# Shaping a nanobody against a Halobacteriovorax ferredoxin-type protein

Our target is a 2Fe-2S ferredoxin-type domain-containing protein from an unclassified Halobacteriovorax.

Here is its sequence, possibly just one domain: MPTVSLVQVTENGELIDEETLSFEIEAGENLWVGLELAGHVLPSGCLAGSCGTCRINVLEGSDNLSKLSVIENDTVEHIKGSYKEAYGETWLEGKEIRLSCRAKVTGDVKIHILKK

And here is our starting nanobody: QVQLQESGGGSVQPGGSLTLSCAASGYTFKDRSYGWFRQAPGKENEGVAAIGSINGKTTYADSVKGRFTISRDNAKDTVYLRMNSLKPEDTAIYYCASGHRYLLRARYYKYWGQGTQVTVSS

Predicted starting complex, target first:
């Protein structure tokens, strides 16, 4: 079973580098749903991938998530624009933003939540 | 608290080999990424090699590709840097660092060791 490693964040969205939770999720399961079934509820809004409240950064294992759909891609691009305006291109560099409600897990992945 | 301790540095002639070790403690080793960085006198800190926690992913600086190999032993909580075909320009203090990305940018690493000196001279 894929392992999802969730690095914790402060209320300001900064990594708590030392705090990582691990969850076993069925292969092919939706990431947000799989975490909920394993006992961890991520922030959610519409869960249809259009509101962006389920946003995460993929730290490792992006190849083990399904490809972005058109809806997810459109929302992610909007989110990147907002972060670029707020924090600059350097802050965004090296991040892989996904919507956990739109990604299926096929292998091990390490993530953290993103704050608006 | 994460603590990193480098060892294995020393002096060697050009063309020689050294293996550096980084013993990690304080947190779950297998969940973290690790990097080796180096700083020569008067130069900026430079990323050398990094290794992730998933799928054995590694990254190397162009200047060391084919000569250096990073590896990890999760049973011993230890990261290694095998350095072959050493050159005088490899002379530096080498630092082990720990984070959650396997990229060669120092900003991705929160915890750092004290460093170990590597000197390559005839």
């Amino acid at each position: 079973m894929p392992t999802v490693s969730l690095v914790q964040v402060t209320e300001n969205g900064e990594l708590i580098d030392e705090e990582t939770l691990s969850f076993e999720i069925e292969a092919g399961e939706n990431l947000w749903v799989g975490l909920e079934l394993a006992g961890h509820v991520l922030p959610s809004g519409c869960l249809a991938g259009s509101c962006g409240t389920c946003r995460i950064n993929v730290l490792e294992g992006s190849d083990n998530l399904s490809k972005l759909s058109v809806i997810e891609n459109d929302t992610v691009e909007h989110i990147k624009g907002s972060y670029k305006e707020a924090y600059g291109e350097t802050w965004l560099e090296g991040k892989e933003i996904r919507l956990s409600c739109r990604a299926k897990v096929t292998g091990d992945v390490k993530i953290h939540i993103l704050k608006k | 608290q994460v603590q990193l301790q480098e060892s294995g540095g020393g002096s060697v002639q050009p063309g020689g080999s050294l293996t550096l070790s980084c013993a990690a403690s304080g947190y779950t080793f297998k969940d973290r990424s690790y990097g080796w960085f180096r700083q020569a006198p008067g130069k900026e800190n430079e990323g050398v090699a990094a290794i992730g926690s998933i799928n054995g992913k590694t990254t190397y600086a162009d200047s060391v590709k084919g000569r250096f190999t990073i590896s990890r032993d999760n049973a011993k909580d230890t990261v290694y840097l095998r350095m072959n075909s050493l050159k005088p320009e490899d002379t530096a203090i080498y630092y082990c660092a720990s984070g959650h990305r396997y990229l060669l940018r120092a900003r991705y690493y929160k915890y750092w060791g004290q460093g170990t000196q590597v000197t390559v001279s005839s």

Numbering runs sequentially along each chain, without an antibody scheme. Every structure and every verdict on binding here comes from computation rather than experiment.

The site on the target is rich in acids. It takes in Val7, the loop from Leu15 to Thr20, strand residues around Leu59 and Glu60, the stretch from Thr90 to Gly94, and Asp108 through Lys110. The nanobody meets it with all three binding loops, CDR1, CDR2 and CDR3.

Substitutions are always in the nanobody, and each trial is compared with its parent, the best design so far.

## Trial 1

We begin in CDR3: histidine 100 to tryptophan, arginine 101 to glutamine and leucine 103 to tyrosine. His100 touches target Val7, Asp17 and Lys110, Arg101 hydrogen-bonds to the target backbone at Leu59 and Gly94, and Leu103 has no lasting partner.

The combination is predicted to be beneficial and becomes the parent. Trp100 lies against target Val7, Leu15 and Thr20, Gln101 keeps the Gly94 bond, and Tyr103 rests on that glycine, although CDR3 loses its contacts with target Glu18. The larger indole ring plausibly covers more nonpolar surface, but we cannot credit any one substitution.

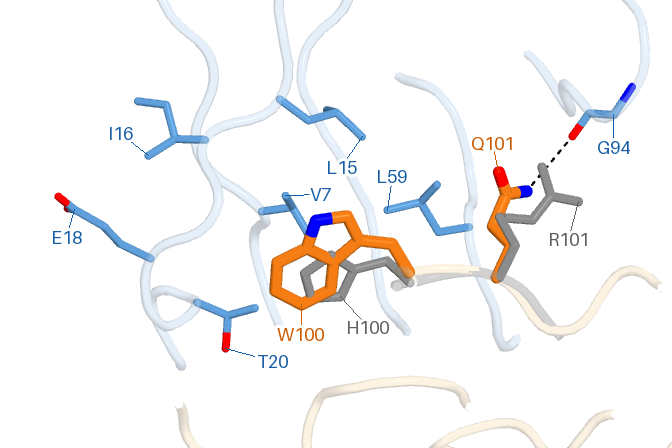
Histidine 100 to tryptophan and arginine 101 to glutamine, with old side chains gray, new ones orange, and target residues including Val7, Leu15 and Gly94 blue. Each close-up shows one of several predicted models, with close polar atoms joined by dashes; a bond that most other predictions lack is treated as absent in the text.

## Trial 2

In CDR1 we have tyrosine 27 to glycine, arginine 32 to serine and serine 33 to methionine. Tyr27 contacts target Asp17 and Glu18, Arg32 only grazes the surface, and Ser33 hydrogen-bonds to target Glu60 and Lys110.

The calculation strongly disfavors this set. No reliable binding arrangement emerges, so we can only speculate that glycine loosens the loop or methionine crowds a small polar space.

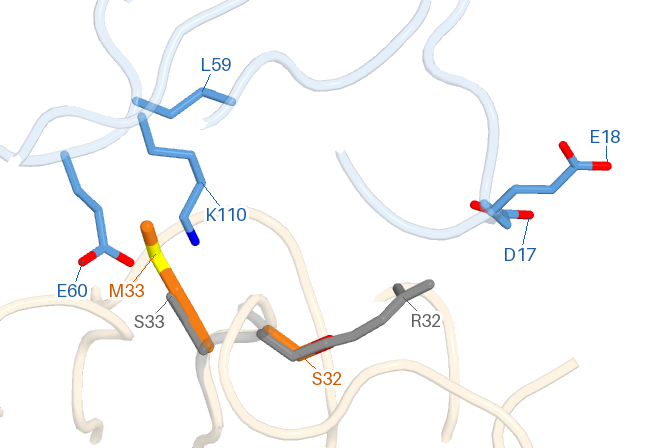
Arginine 32 to serine and serine 33 to methionine, overlaid on the parent's pose near target Asp17, Glu60 and Lys110.

## Trial 3

Now take isoleucine 54 to histidine, in CDR2. Ile54 nestles among target Glu60, Asp108, Val109 and Lys110, with its backbone bonded to that glutamate.

The result is a large predicted loss, and the nanobody cannot be placed with confidence. A flat, polar ring probably fits poorly where a branched hydrocarbon sits.

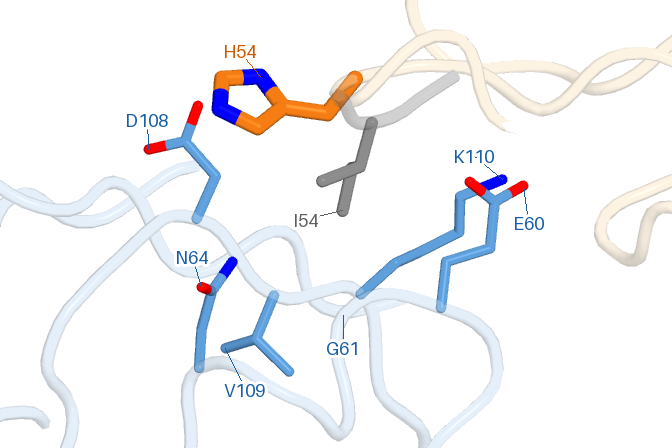
Isoleucine 54 to histidine, overlaid on the parent's pose beside target Glu60, Asp108, Val109 and Lys110.

## Trial 4

This trial pairs tryptophan 100 to glutamine with glutamine 101 to methionine. Trp100 covers target Val7, Leu15 and Thr20, while Gln101 touches target Leu59 and bonds to Gly94.

Together they are predicted to destabilize the complex greatly. Gln100 adds a bond to target Lys110 but gives up Val7 and Thr20, and Met101 loses the bond to target Gly94. Either loss could matter.

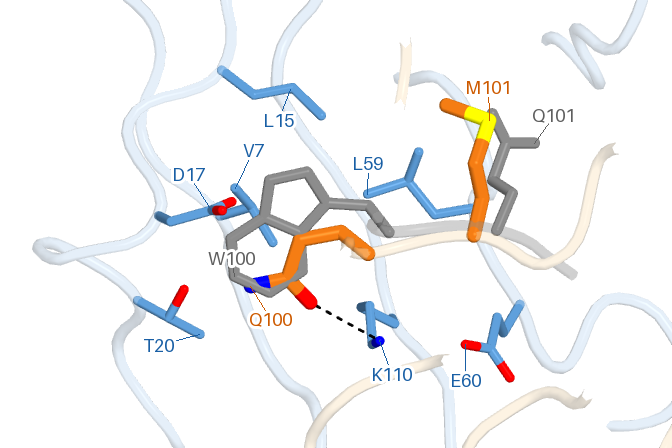
Tryptophan 100 to glutamine and glutamine 101 to methionine, with target Val7, Leu15, Thr20 and Leu59.

## Trial 5

Consider aspartate 31 to leucine with tryptophan 100 to histidine. Asp31 hydrogen-bonds to target Thr20, at the edge of the patch under Trp100.

This pair is expected to hurt. Leu31 still touches target Thr20 but cannot bond through its side chain, and His100 leaves target Leu15 and Thr20 while adding a bond to Lys110. Both the missing threonine bond and the smaller ring may contribute.

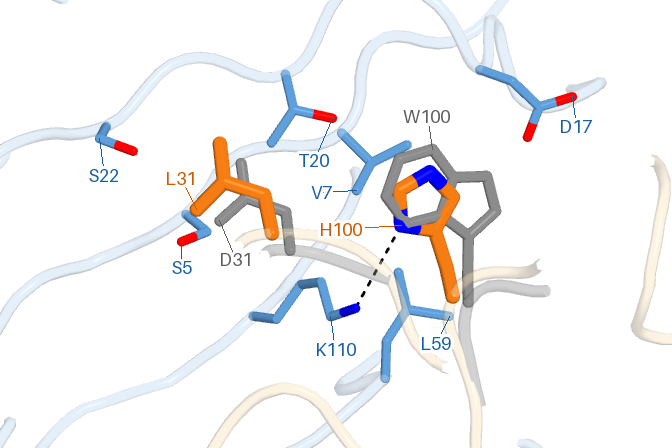
Aspartate 31 to leucine and tryptophan 100 to histidine, near target Val7, Thr20 and Lys110.

## Trial 6

Here the only substitution is tryptophan 100 to asparagine, replacing the ring over target Val7, Leu15 and Thr20.

It is predicted to be deleterious. Asn100 hydrogen-bonds to target Asp17 and Lys110 and touches Leu15 and Leu59, but no longer reaches Val7 or Thr20. Nanobody Asp31 also loses its bond to that threonine. Apparently, new polar contacts do not make up for the indole's broad coverage.

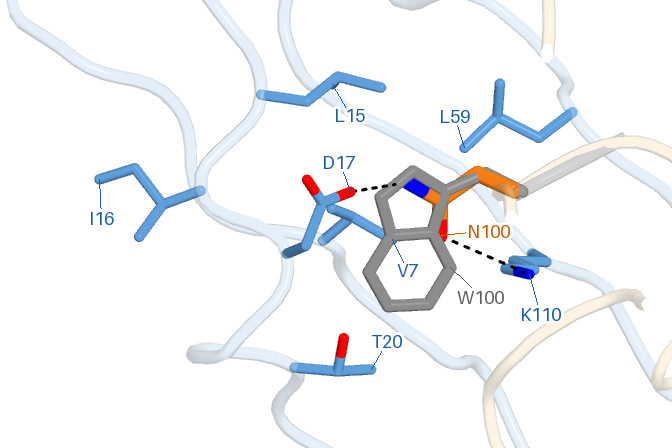
Tryptophan 100 to asparagine, among target Val7, Leu15, Asp17 and Lys110.

## Trial 7

Next come serine 53 to tyrosine and tyrosine 111 to asparagine. Ser53 hydrogen-bonds to target Glu60 and Lys110, and Tyr111, in CDR3, both bonds to and leans on target Asp17.

We get a large predicted loss. Tyr53 retains only the backbone bond to target Glu60, while Asn111 keeps its bond without the packing. Tyrosine's hydroxyl may reach too far to copy serine's bridge, though the two substitutions are not separated.

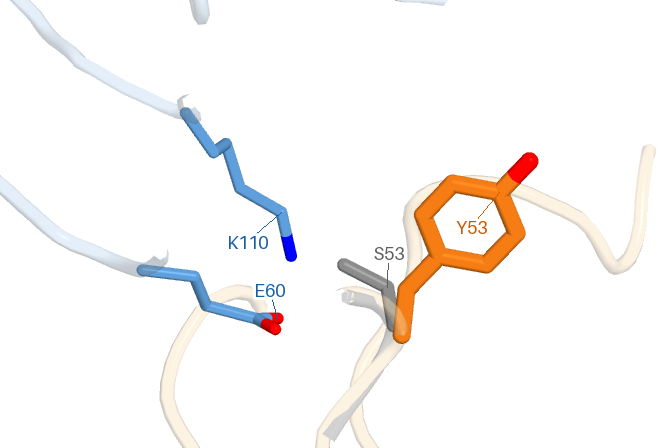
Serine 53 to tyrosine, beside target Glu60 and Lys110.

## Trial 8

Two aromatic residues change: tyrosine 27 to leucine and tyrosine 108 to phenylalanine. Tyr27 contacts target Asp17 and Glu18, and Tyr108, in CDR3, bonds to the target backbone at Glu93 and Gly94.

The calculation favors the pair, and we carry both forward. Leu27 makes no persistent contact, while Phe108 lies against target Glu93 and Gly94. Nanobody Trp100 adds contacts with target Asp17 and Lys110, and nanobody Arg107 with target Glu93. Closer packing may outweigh the lost hydrogen bonds, but we cannot say which substitution is responsible.

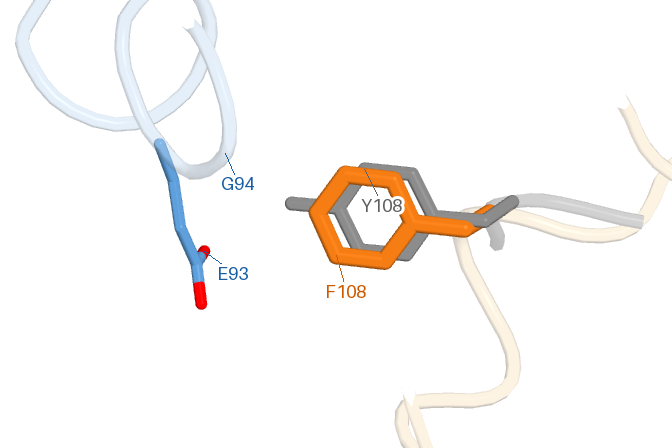
Tyrosine 108 to phenylalanine, with target Glu93 and Gly94.

## Trial 9

Within CDR3 we try tryptophan 100 to tyrosine, glutamine 101 to isoleucine and tyrosine 103 to glutamine. Trp100 spans the patch around target Val7 and Leu15, while the other two bond to the backbone of target Gly94.

This set is expected to hurt badly. The nanobody shifts position, Tyr100 packs only against target Thr20, Ile101 meets target Leu15 and Leu59, and Gln103 disengages. Both Gly94 bonds disappear, suggesting that the loop loses several anchors together.

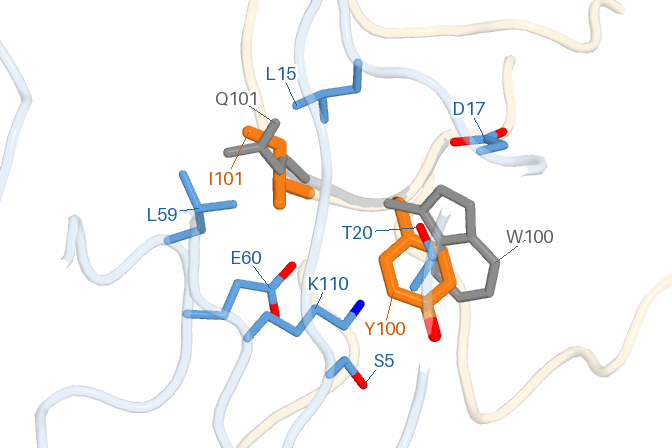
Tryptophan 100 to tyrosine and glutamine 101 to isoleucine, with the parent overlaid on the new pose near target Leu15, Thr20 and Leu59.

## Trial 10

Back in CDR2, we have asparagine 55 to glycine. Asn55 only brushes target Asn64.

The substitution is predicted to stabilize the complex and joins the parent. Gly55 has no regular partner, and nanobody Ser33 loses its bond to target Glu60, so the contacts do not explain the gain. Perhaps glycine eases the backbone turn beside Ile54.

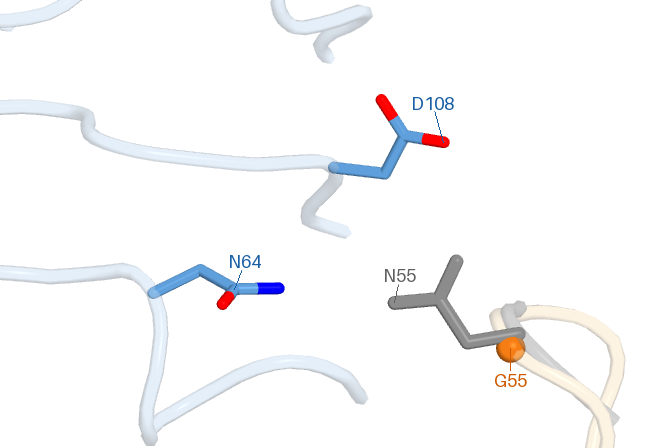
Asparagine 55 to glycine, near target Asn64 and Asp108.

## Trial 11

What about phenylalanine 108 to proline? The parent's ring rests on target Glu93 and Gly94.

Proline is disfavored by the calculation. It makes no sustained contact, and neighboring Arg107 loses its salt bridge to target Glu93. Removing the aromatic ring likely costs packing, and proline's constrained backbone may also misplace the arginine.

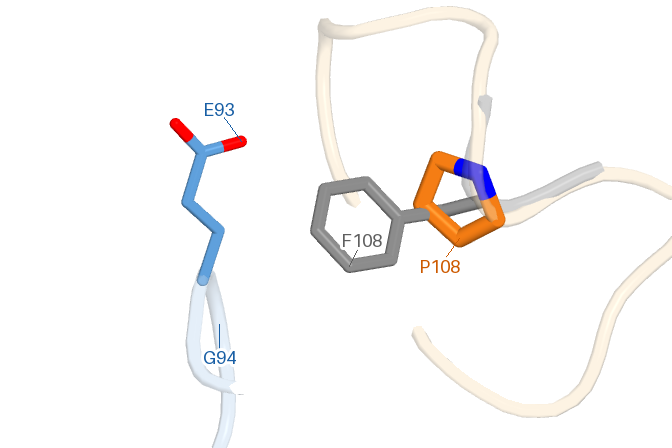
Phenylalanine 108 to proline, beside target Glu93 and Gly94.

## Trial 12

Now we change isoleucine 54 to lysine, where the parent fits against target Glu60, Asp108, Val109 and Lys110.

This is predicted to be strongly deleterious, and no trustworthy pose results. The nearby acids might seem to invite a positive charge, but lysine and histidine together suggest that this spot prefers compact, nonpolar bulk.

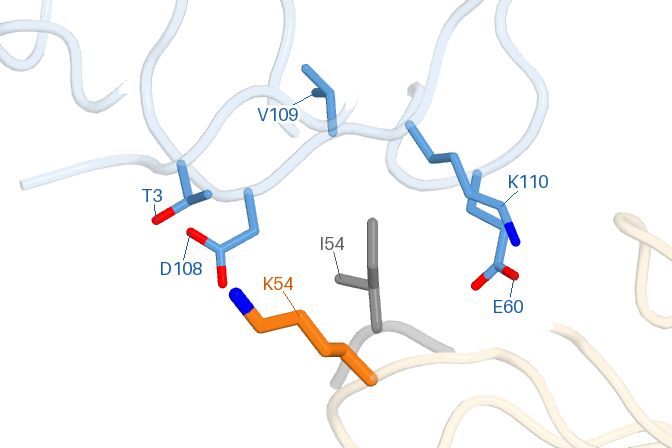
Isoleucine 54 to lysine, overlaid on the parent's pose near target Glu60, Asp108, Val109 and Lys110.

## Trial 13

Here is glutamine 101 to glycine. Gln101 lies on target Leu59 and bonds to the backbone of target Gly94.

The predicted loss is large. Gly101 merely skims target Leu59 and Glu60, the Gly94 bond vanishes, and nanobody Asp31 loses part of its hold on target Thr20. Glutamine seems to supply both reach and a polar tip, although added loop flexibility could also matter.

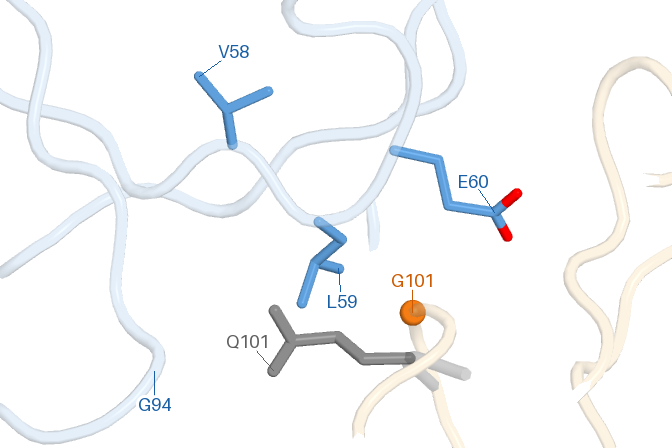
Glutamine 101 to glycine, with target Leu59, Glu60 and Gly94.

## Trial 14

We turn to tryptophan 100 to glutamate. In this parent, the indole touches target Val7, Leu15, Asp17, Thr20, Leu59 and Lys110.

Glutamate is predicted to destabilize the complex severely. It forms a salt bridge with target Lys110, but abandons Val7 and Thr20 and sits close to the target's negative Asp17. Repulsion and lost coverage probably outweigh the new ion pair.

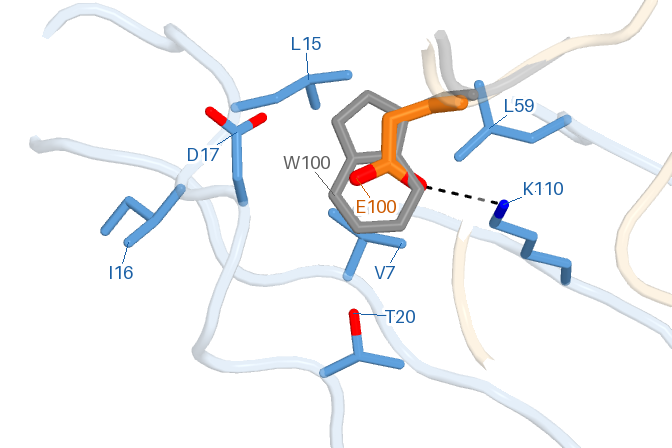
Tryptophan 100 to glutamate, among target Val7, Leu15, Asp17 and Lys110.

## Trial 15

Tyrosine 102 to phenylalanine removes a hydroxyl from a CDR3 ring that leans on target Glu60.

The change is predicted to be neutral, so the parent keeps tyrosine. Phe102 makes the same contact, suggesting that the hydroxyl contributes little.

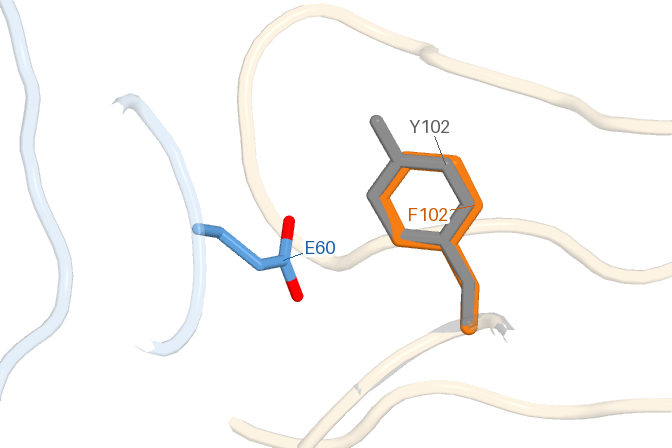
Tyrosine 102 to phenylalanine, beside target Glu60.

## Trial 16

Aspartate 31 to asparagine removes a charge while preserving shape. Asp31 hydrogen-bonds to both the side chain and the backbone of target Thr20.

This is expected to hurt. Asn31 keeps the bond to the threonine's side chain but loses the one to its backbone. A carboxylate offers two accepting oxygens and an amide only one, which may explain the difference.

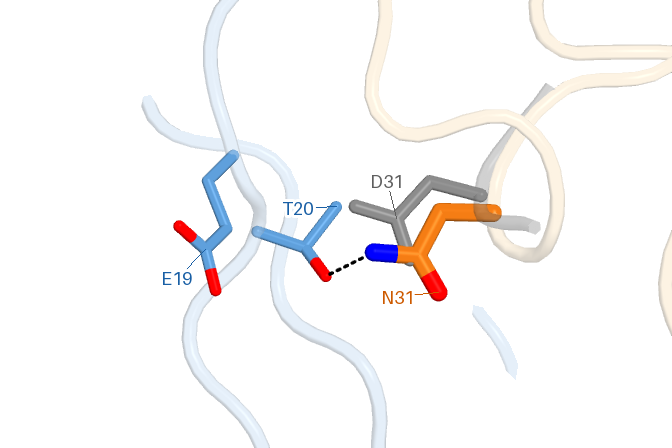
Aspartate 31 to asparagine, near target Glu19 and Thr20.

## Trial 17

Threonine 28 to serine trims a methyl group from a CDR1 residue touching target Glu19.

The calculation shows essentially no change, and threonine stays. Ser28 preserves the contact, so the methyl appears dispensable. Nanobody Asp31 comes near the like-charged target Glu19, without an evident net cost.

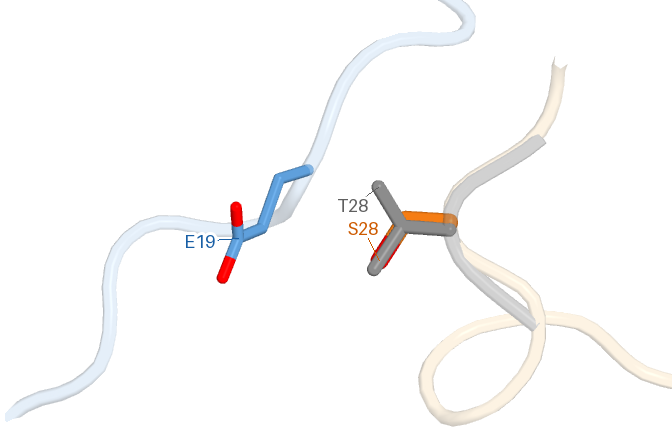
Threonine 28 to serine, beside target Glu19.

## What this target wants from a binder

The best design comes from trial 10 and represents a large predicted gain over the start. It carries Leu27, Gly55, Trp100, Gln101, Tyr103 and Phe108, and its interface is modelled with confidence.

Its sequence is: QVQLQESGGGSVQPGGSLTLSCAASGLTFKDRSYGWFRQAPGKENEGVAAIGSIGGKTTYADSVKGRFTISRDNAKDTVYLRMNSLKPEDTAIYYCASGWQYYLRARFYKYWGQGTQVTVSS

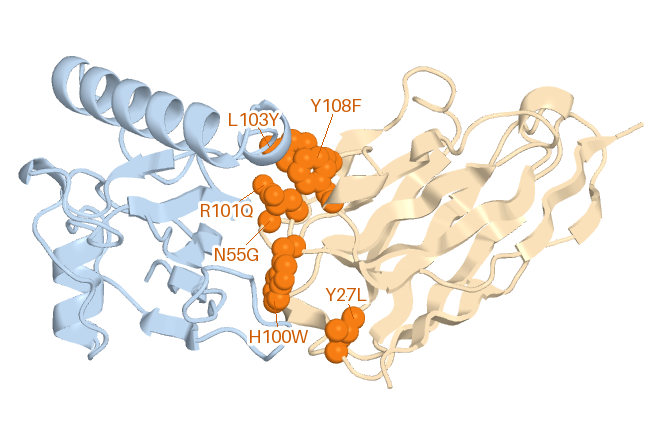
The whole final complex, with the target pale blue, the nanobody pale orange, and side chains that differ from the start as orange spheres.

In CDR3, the predictions favor a broad aromatic side chain at 100, with tryptophan covering the patch around target Val7 and Leu15, and a glutamine at 101 that reaches the backbone of target Gly94. Rings at 103 and 108 lie against that same glycine, though both favored residues arrive alongside other substitutions.

In the other loops, the predictions favor branched, nonpolar isoleucine at 54, glycine at 55, and aspartate at 31 facing target Thr20. A small hydroxyl at 53 also looks useful, on less direct evidence. Around this core, nanobody Arg32 and Lys110 form modelled salt bridges with target Asp17, as do nanobody Arg105 and Arg107 with target Glu93. Nanobody positions 28 and 102 tolerate the conservative changes tried.

The calculations advise against smaller polar residues at 100, histidine or lysine at 54, glycine at 101, proline at 108, and removing the carboxylate at 31. Acidic as this site is, they favor a nanobody that keeps its nonpolar packing and its hydrogen bonds to the target backbone, with positive charges arranged around them.